# Reshaping a minibinder against a sugar-phosphate isomerase

The target is an RpiB/LacA/LacB family sugar-phosphate isomerase from Eubacteriales.

Target sequence: MRIAIASDRIGYVMKETIKNHLDEKNIDYYDFGCYELERCGYTEKTVKVCEAIEAGEFDRGILIDSNGVGVCIAANRYAQIYAATVGEIYSARMTRRHNNANVLCFGARITGPAVVLEAVDTWLDTPFDGGSHVLLQQQIEKVRQEFLSAGGREEGETE

Starting binder sequence: MRGGGPRGREARRALRELQAAIREINELRRHRTPETRERNRGPIEALRARALEAAAILEEYADDETRDIVEFLRQLLEVMR

Here is the predicted structure of the unmutated complex.
Amino acid sequence: MRIAIASDRIGYVMKETIKNHLDEKNIDYYDFGCYELERCGYTEKTVKVCEAIEAGEFDRGILIDSNGVGVCIAANRYAQIYAATVGEIYSARMTRRHNNANVLCFGARITGPAVVLEAVDTWLDTPFDGGSHVLLQQQIEKVRQEFLSAGGREEGETE
Amino acid sequence: MRGGGPRGREARRALRELQAAIREINELRRHRTPETRERNRGPIEALRARALEAAAILEEYADDETRDIVEFLRQLLEVMR
Repeated sequence: MRIAIASDRIGYVMKETIKNHLDEKNIDYYDFGCYELERCGYTEKTVKVCEAIEAGEFDRGILIDSNGVGVCIAANRYAQIYAATVGEIYSARMTRRHNNANVLCFGARITGPAVVLEAVDTWLDTPFDGGSHVLLQQQIEKVRQEFLSAGGREEGETE
Repeated sequence: MRGGGPRGREARRALRELQAAIREINELRRHRTPETRERNRGPIEALRARALEAAAILEEYADDETRDIVEFLRQLLEVMR
């Protein structure tokens, strides 16, 4: 398993803590940043992680910002990304079992490192249940396609 | 940090060394596989040791602002292994 990881400046220390944990588990990863102590936003880093996953370069992603919400919103703009923000272990397990989440998001100001590391382990170790949950994912994709079709026409164009 | 006296120059040199060491550790920790993890273990340990020496020098000359920066950089060094 190969993991893409990124954070903004607020998530930087948590990102490095997660990297140590992945090192101990002998899991391959690439750190897309931030690397600087100066201001660094999450949007560009989220884009790079998500694009690399969709290109097949990485299997999963981990994103950290102040509350975990911005990175999750941005990641879910990508069709092949199912991102979930978690703050406890049950959600980390269930988003794997039911949602096949391939991107896990944390808020560095919300969740402490002990819970984050346990949630990462749970997320890494929990398989997708498949079955009826595949059908639910197809319904989600149908909704996305329906909205893109409704909004995809240029203004003033006639069908 | 203090002005251009000998103590000021020593402090500025130590800060540059600390920041450079942290930057180098970041580069070595960017792409981690079994191979890079093993290859870079020694270099990272050496860089951390040099960074801690530089931090100790800075702490001798710290004003309040410098002290906050050094404490944050020490926190980073503790997690960057």

All structures and binding effects described here are computed predictions, not measurements.

## 1. R29Q and R37K

Arg29, in the binder's first helix, forms a salt bridge with target Glu16 and hydrogen-bonds to Glu16, Lys19 and Asn20. Binder Arg37, in the second helix, pairs with target Asp23 and hydrogen-bonds to Asn26 and Ile27.

These swaps are likely detrimental to binding relative to the starting design, which remains the best design so far. The variant has no reliable placement on the target. Lysine keeps its position's charge, whereas glutamine cannot form the Glu16 salt bridge, a possible cause.

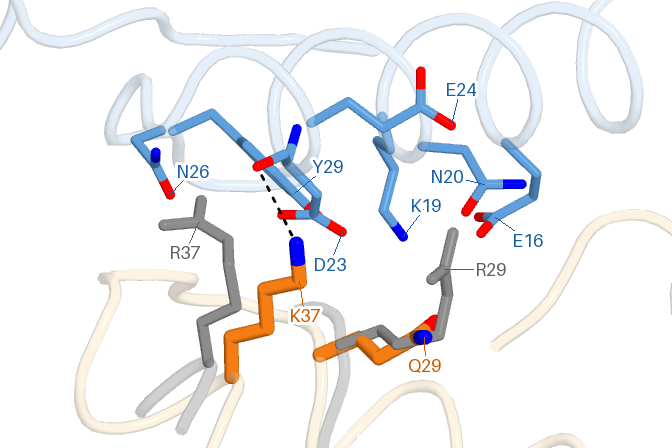
R29Q and R37K near target Glu16, Asn20 and Asp23, with old side chains gray, new ones orange and target residues blue. These views use one predicted model apiece and draw its polar contacts as dashes; the description keeps to bonds found in a majority of the models.

## 2. R29Q and L76I

The same glutamine swap accompanies a change at binder Leu76, which rests against target Tyr12 from the third helix.

Predicted affinity weakens, and the pair is dropped. The docking is again uncertain. R29Q is the common suspect, though isoleucine's branching near the backbone could also alter the packing.

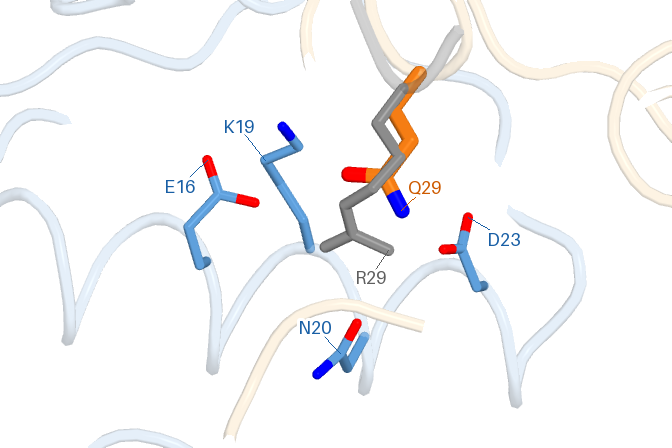
R29Q beside target Glu16, Lys19 and Asn20.

## 3. R29H and V79S

Histidine replaces the binder arginine that pairs with target Glu16. Serine replaces binder Val79, which leans on Glu16 and hydrogen-bonds through its backbone to target Asn20.

These swaps are predicted to weaken binding greatly and are not kept. No dependable complex emerges. Histidine is shorter than arginine and mostly uncharged, while serine offers little nonpolar surface, so both may contribute.

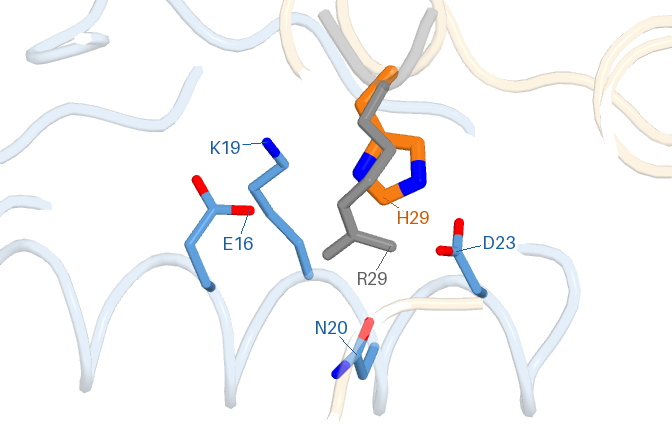
R29H beside target Glu16, Lys19 and Asn20.

## 4. R29V and R32Q

Alongside Arg29, this variant changes Arg32 in the binder's loop, which forms a salt bridge with target Asp23 and lies against target Tyr29, backbone bonded to backbone.

The change is expected to hurt binding badly and is discarded. The binder's position is unresolved. Removing both positive charges plausibly makes it a poorer match for this acidic surface.

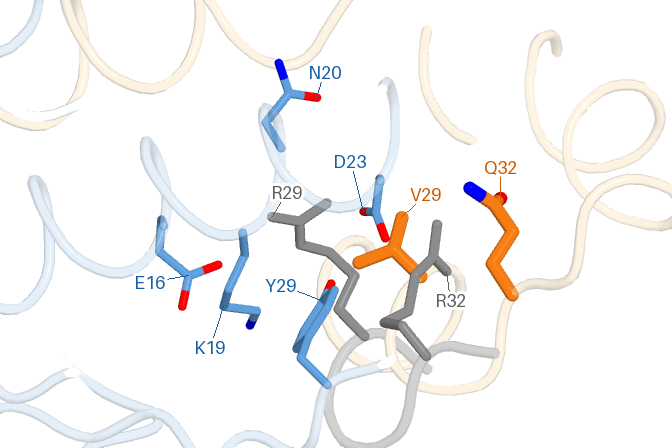
R29V and R32Q near target Glu16, Asp23 and Tyr29.

## 5. R29E and V79F

Binder Arg29 and Val79 both touch target Glu16 and Asn20. One reverses its charge, and the other becomes aromatic.

In the modelling, the pair appears to compromise binding severely, so it is set aside. There is no trustworthy binding geometry. Glutamate could repel target Glu16, and phenylalanine may be too bulky.

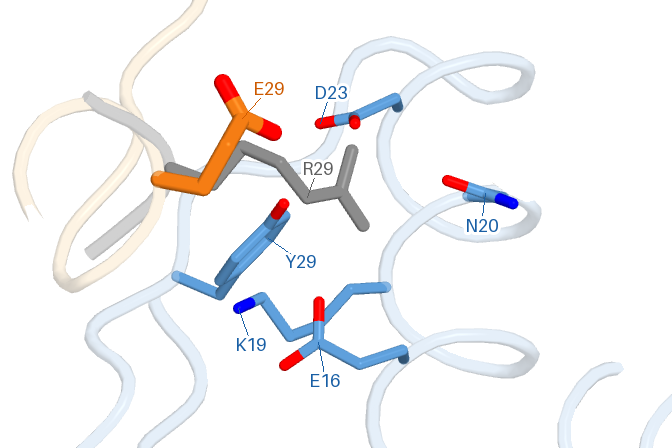
R29E, with the variant laid onto the earlier design's pose, near target Glu16, Lys19 and Asp23.

## 6. R29Y and L76Y

Tyrosines replace binder Arg29, the partner of target Glu16, and binder Leu76, the neighbor of target Tyr12.

This is likely detrimental to binding, and the starting design stays ahead. The arrangement of the complex is doubtful. Tyrosine can hydrogen-bond but lacks arginine's charge, and its rigid ring may fit poorly at either site.

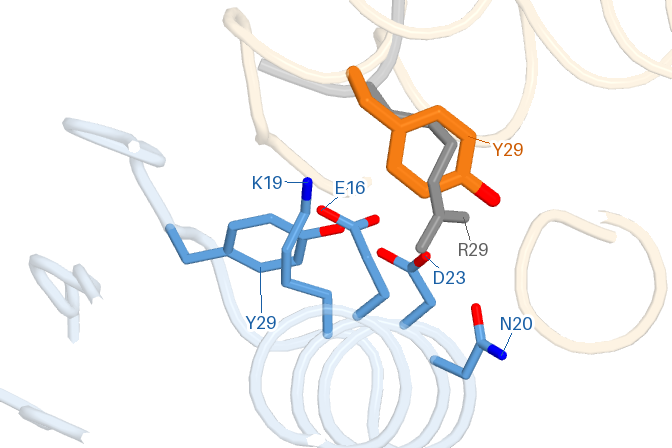
R29Y, with the variant overlaid on the earlier design's pose, near target Glu16, Lys19 and Asn20.

## 7. E10I and R37I

Binder Glu10, in the first helix, has no steady contact with the target. Binder Arg37 makes polar contacts with target Asp23, Asn26 and Ile27.

Predicted affinity improves, making this the best design so far. Ile10 stays out of contact, and Ile37 merely rests against Asp23. Elsewhere, binder Ile22 meets target Leu37 and binder Phe72 meets target Tyr12, while the binder's loop loses a backbone bond to Tyr29. Arg37's polar bonds seem dispensable, and the added nonpolar packing may explain the gain, though neither swap can be credited alone.

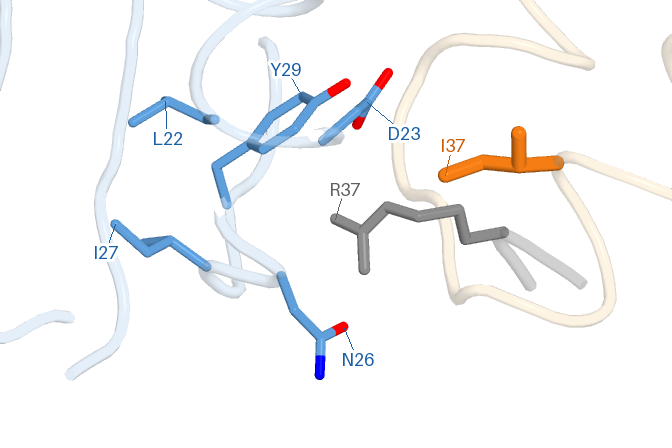
R37I near target Asp23, Asn26 and Ile27.

## 8. H31Y and T33N

In the binder's loop, His31 now hydrogen-bonds to target Asp28, while Thr33 has no lasting contact.

These swaps are predicted to strengthen binding greatly, and both are carried forward. Tyr31 lies against target Tyr30, and Asn33 makes no steady contact. Between them, binder Arg32 shifts its salt bridge from target Asp23 to Asp28 and engages target Asn26. Aromatic packing and a better-seated loop could both contribute.

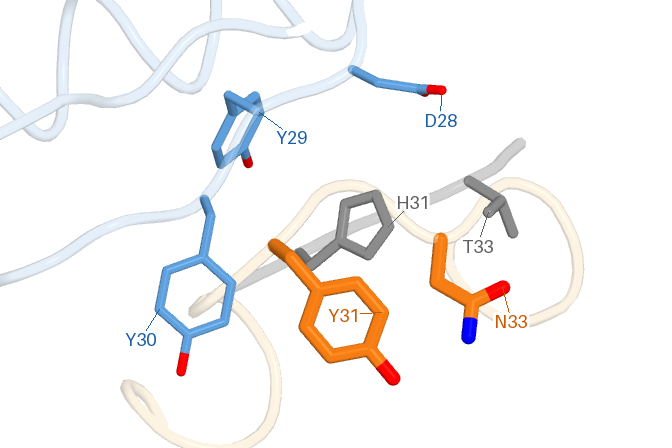
H31Y and T33N near target Asp28, Tyr29 and Tyr30.

## 9. I37A and L73A

Binder Ile37 touches target Asp23, and binder Leu73, in the third helix, touches target Leu37. Both shrink to alanine.

The change is expected to help binding and yields the new best design so far. Ala37 leaves the interface, but Ala73 still meets target Leu37, now joined by binder Leu18. Binder Asn26 gains hydrogen bonds to target Glu16 and Asp31. Less bulk may let the helices settle more snugly against the target.

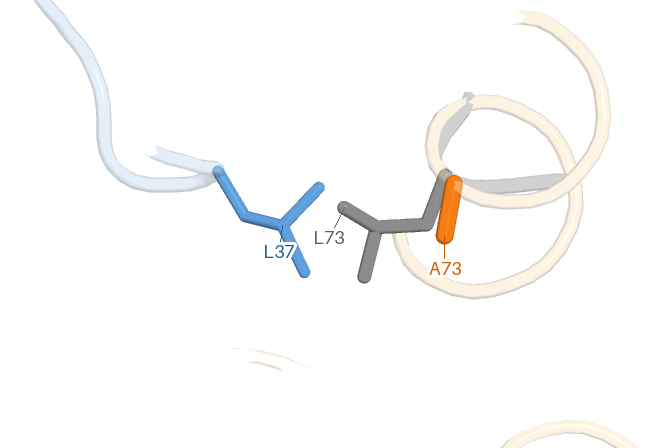
L73A beside target Leu37.

## 10. R29L and R32M

Binder Arg29 still pairs with target Glu16. Binder Arg32 lies along the target from Asn26 to Tyr29, pairing with Asp28.

The swaps appear, computationally, to compromise binding severely and are rejected. The variant finds no convincing placement. Leucine and methionine mimic arginine's nonpolar stem, so the missing charged tips probably matter.

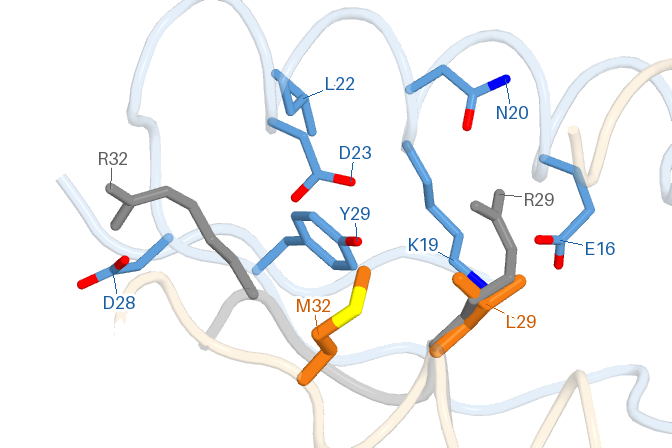
R32M and R29L, with the variant superimposed on the earlier design's pose, near target Glu16, Asp28 and Tyr29.

## 11. R23I and Y31F

Binder Arg23, in the first helix, rests against target Glu36, and binder Tyr31 against target Tyr30.

The pair is likely neutral for binding, so the best design so far is unchanged. Ile23 and Phe31 keep the same partners. These contacts seem to depend on packing, with little need for the arginine's charge or the tyrosine's hydroxyl.

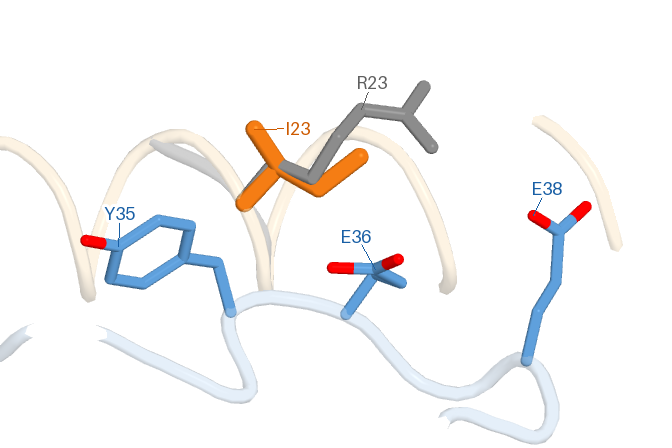
R23I near target Tyr35, Glu36 and Glu38.

## 12. R32K and L76K

Lysines replace binder Arg32, which bonds to target Asn26 and Asp28, and binder Leu76, which now covers target Tyr12 and Val13.

Predicted affinity falls sharply, and neither swap is kept. No reliable docking results. Lys32 preserves the charge but lacks arginine's flat hydrogen-bonding group, while Lys76 brings charge to a nonpolar patch. Either could be responsible.

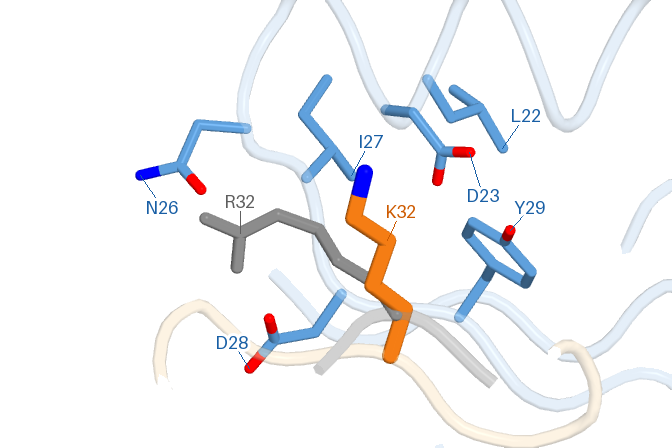
R32K near target Asn26, Asp28 and Tyr29.

## 13. L76F and V79T

Binder Leu76 and Val79 both touch target Val13, with Leu76 also against Tyr12 and Val79's backbone bonded to Asn20.

These swaps are predicted to weaken binding greatly and are dropped. Phe76 touches target Tyr12 and Glu16, and Thr79 keeps the backbone bond, but neither reaches Val13. Binder Asn26 also loses its bonds to target Glu16 and Asp31. The Val13 patch seems to prefer compact, aliphatic partners.

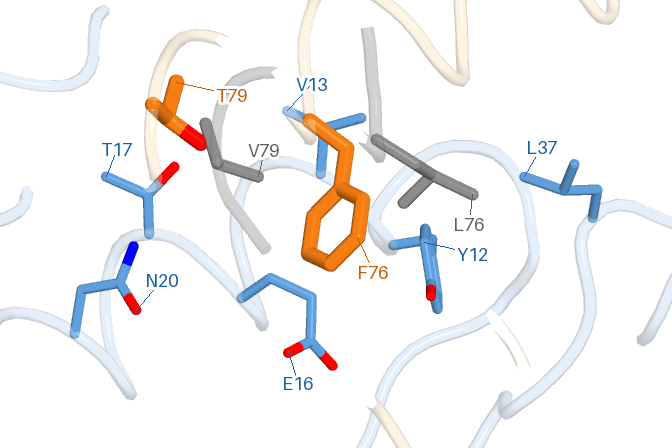
V79T and L76F near target Tyr12, Val13, Glu16 and Asn20.

## 14. Q19N and M80K

Binder Gln19, in the first helix, touches target Leu37 and hydrogen-bonds to Glu38. Binder Met80, near the chain's end, rests on target Glu16.

The change is expected to hurt binding badly and is not adopted. Asn19 only grazes Leu37 and Glu38, probably because it is one carbon shorter. Lys80 makes no steady contact despite the nearby acid, and binder Asn26 loses its bonds to target Glu16 and Asp31.

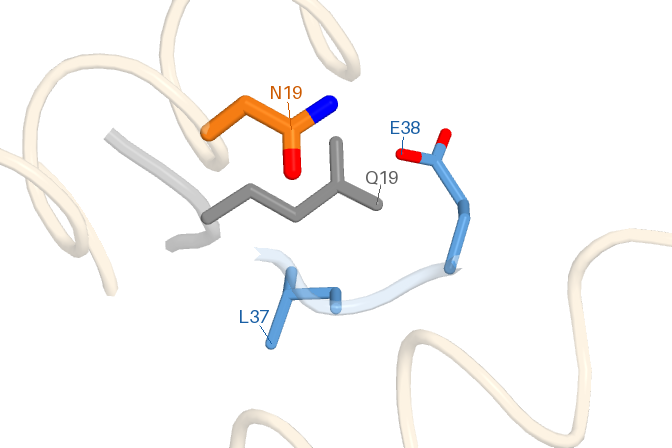
Q19N beside target Leu37 and Glu38.

## 15. R29M and F72H

Methionine replaces binder Arg29 opposite target Glu16, Lys19 and Asn20. Histidine replaces binder Phe72, which nestles among target Arg9, Tyr12, Val13 and Leu37.

In the modelling, the pair appears to compromise binding severely and is discarded. Met29 retains only the backbone bond to Lys19. His72 gains a hydrogen bond to Leu37's backbone but loses Val13. That bond apparently cannot offset the lost salt bridge and packing.

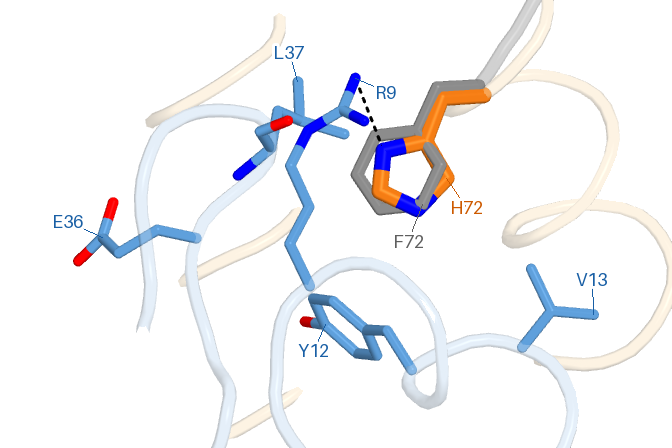
F72H among target Arg9, Tyr12, Val13 and Leu37.

## 16. N26V and A73W

Binder Asn26 hydrogen-bonds to target Glu16 and Asp31 and touches Tyr35. Binder Ala73 sits against target Leu37.

Relative to the best design so far, these swaps are likely very detrimental to binding and are rejected. Val26 keeps only the Tyr35 contact, having no side-chain donor for the acids. Trp73 touches target Glu36 and Leu37, but binder Leu18, Gln19 and Ile22 lose contacts with Leu37 or Glu38. Its bulk may push the first helix away.

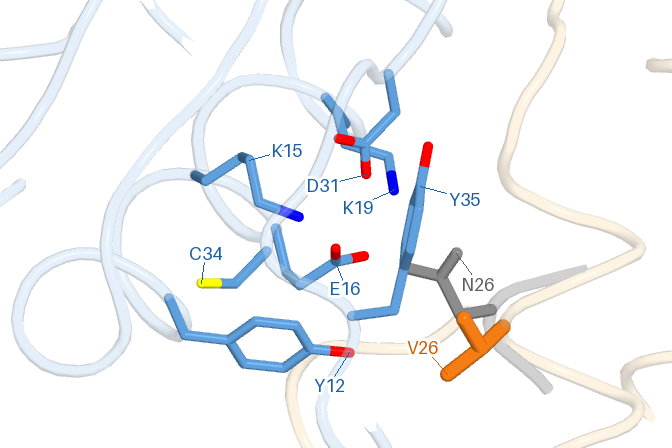
N26V near target Glu16, Asp31 and Tyr35.

## 17. R30E and F72L

Binder Arg30 lies against target Tyr30, Asp31 and Tyr35, with a backbone-to-backbone bond to Asp31. Binder Phe72 spans target Arg9, Tyr12, Val13 and Leu37.

Predicted affinity weakens, and the pair is set aside. Glu30 just brushes Tyr35, perhaps repelled by Asp31. Leu72 keeps its other partners but misses Val13, as histidine did, suggesting that phenylalanine fills this site better.

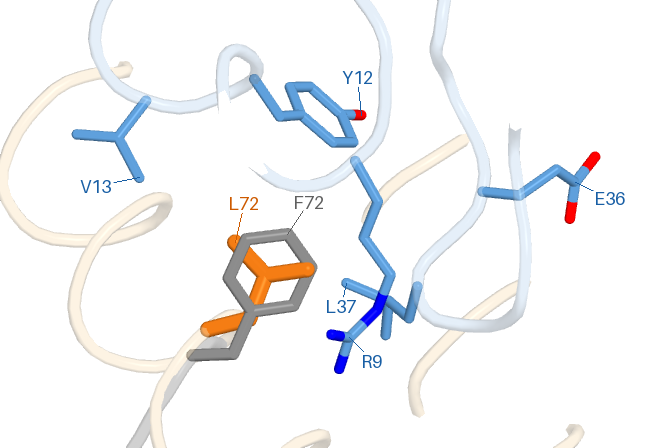
F72L among target Arg9, Tyr12, Val13 and Leu37.

## 18. F72L and L76E

F72L returns with a swap at binder Leu76, changing both of these neighbors of target Tyr12 and Val13.

The swaps are predicted to weaken binding greatly and are not kept. The complex has no dependable geometry. Since F72L fared less badly alongside R30E, Glu76 is the stronger suspect: it puts an acid on a nonpolar patch near target Glu16.

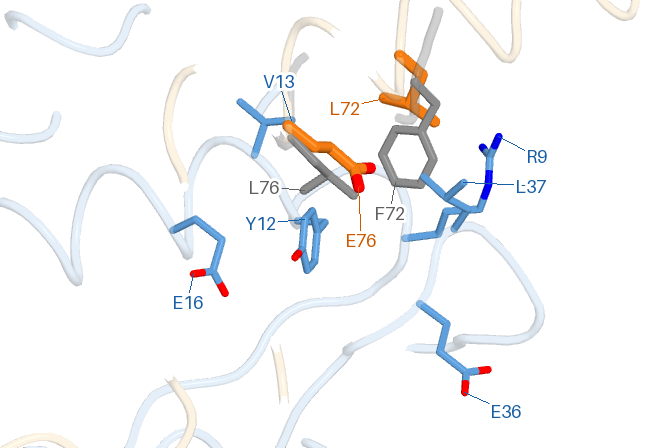
F72L and L76E near target Tyr12, Val13, Glu16 and Leu37.

## The final design

Variant 9 is the best overall, carrying E10I, H31Y, T33N, R37A and L73A. Its interface is modelled with confidence, and it is predicted to bind far better than the starting design.

Final binder sequence: MRGGGPRGRIARRALRELQAAIREINELRRYRNPETAERNRGPIEALRARALEAAAILEEYADDETRDIVEFARQLLEVMR

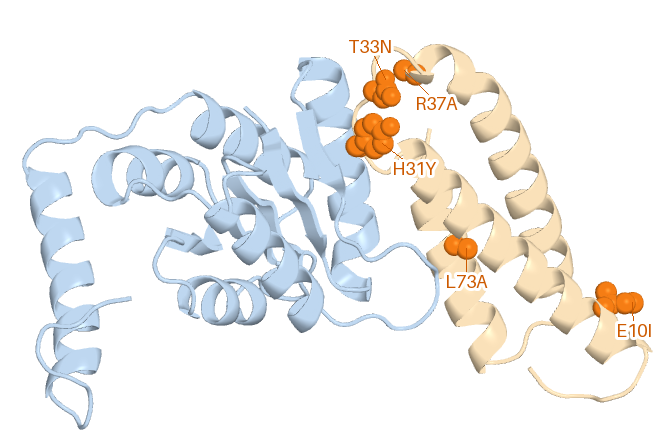
The whole final complex, with the target pale blue, the binder pale orange and side chains that differ from the start as orange spheres.

## What this target wants from a binder

Because swaps came in pairs, preferences at single positions remain inferences.

The predictions favor arginines at binder positions 29, 30 and 32, facing target Glu16, Asp31 and Asp28 respectively. Every variant lacking one is predicted to bind worse. Position 31 suits an aromatic ring against target Tyr30, either tyrosine or phenylalanine. Binder Asn26 supplies hydrogen bonds to target Glu16 and Asp31, and binder Gln19 has the length to reach target Glu38.

They also favor well-fitted nonpolar packing: binder Phe72, Leu76 and Val79 over the target's Tyr12–Val13 patch, Met80 against target Glu16, and Leu18, Ile22 and a small Ala73 around target Leu37. Binder position 23 tolerates isoleucine, and position 37 needs no target contact.

The modelling argues against acids at binder positions 29, 30 and 76, lysine at 32, 76 or 80, bulky rings at 73, 76 or 79, and any swap that gives up contact with target Val13.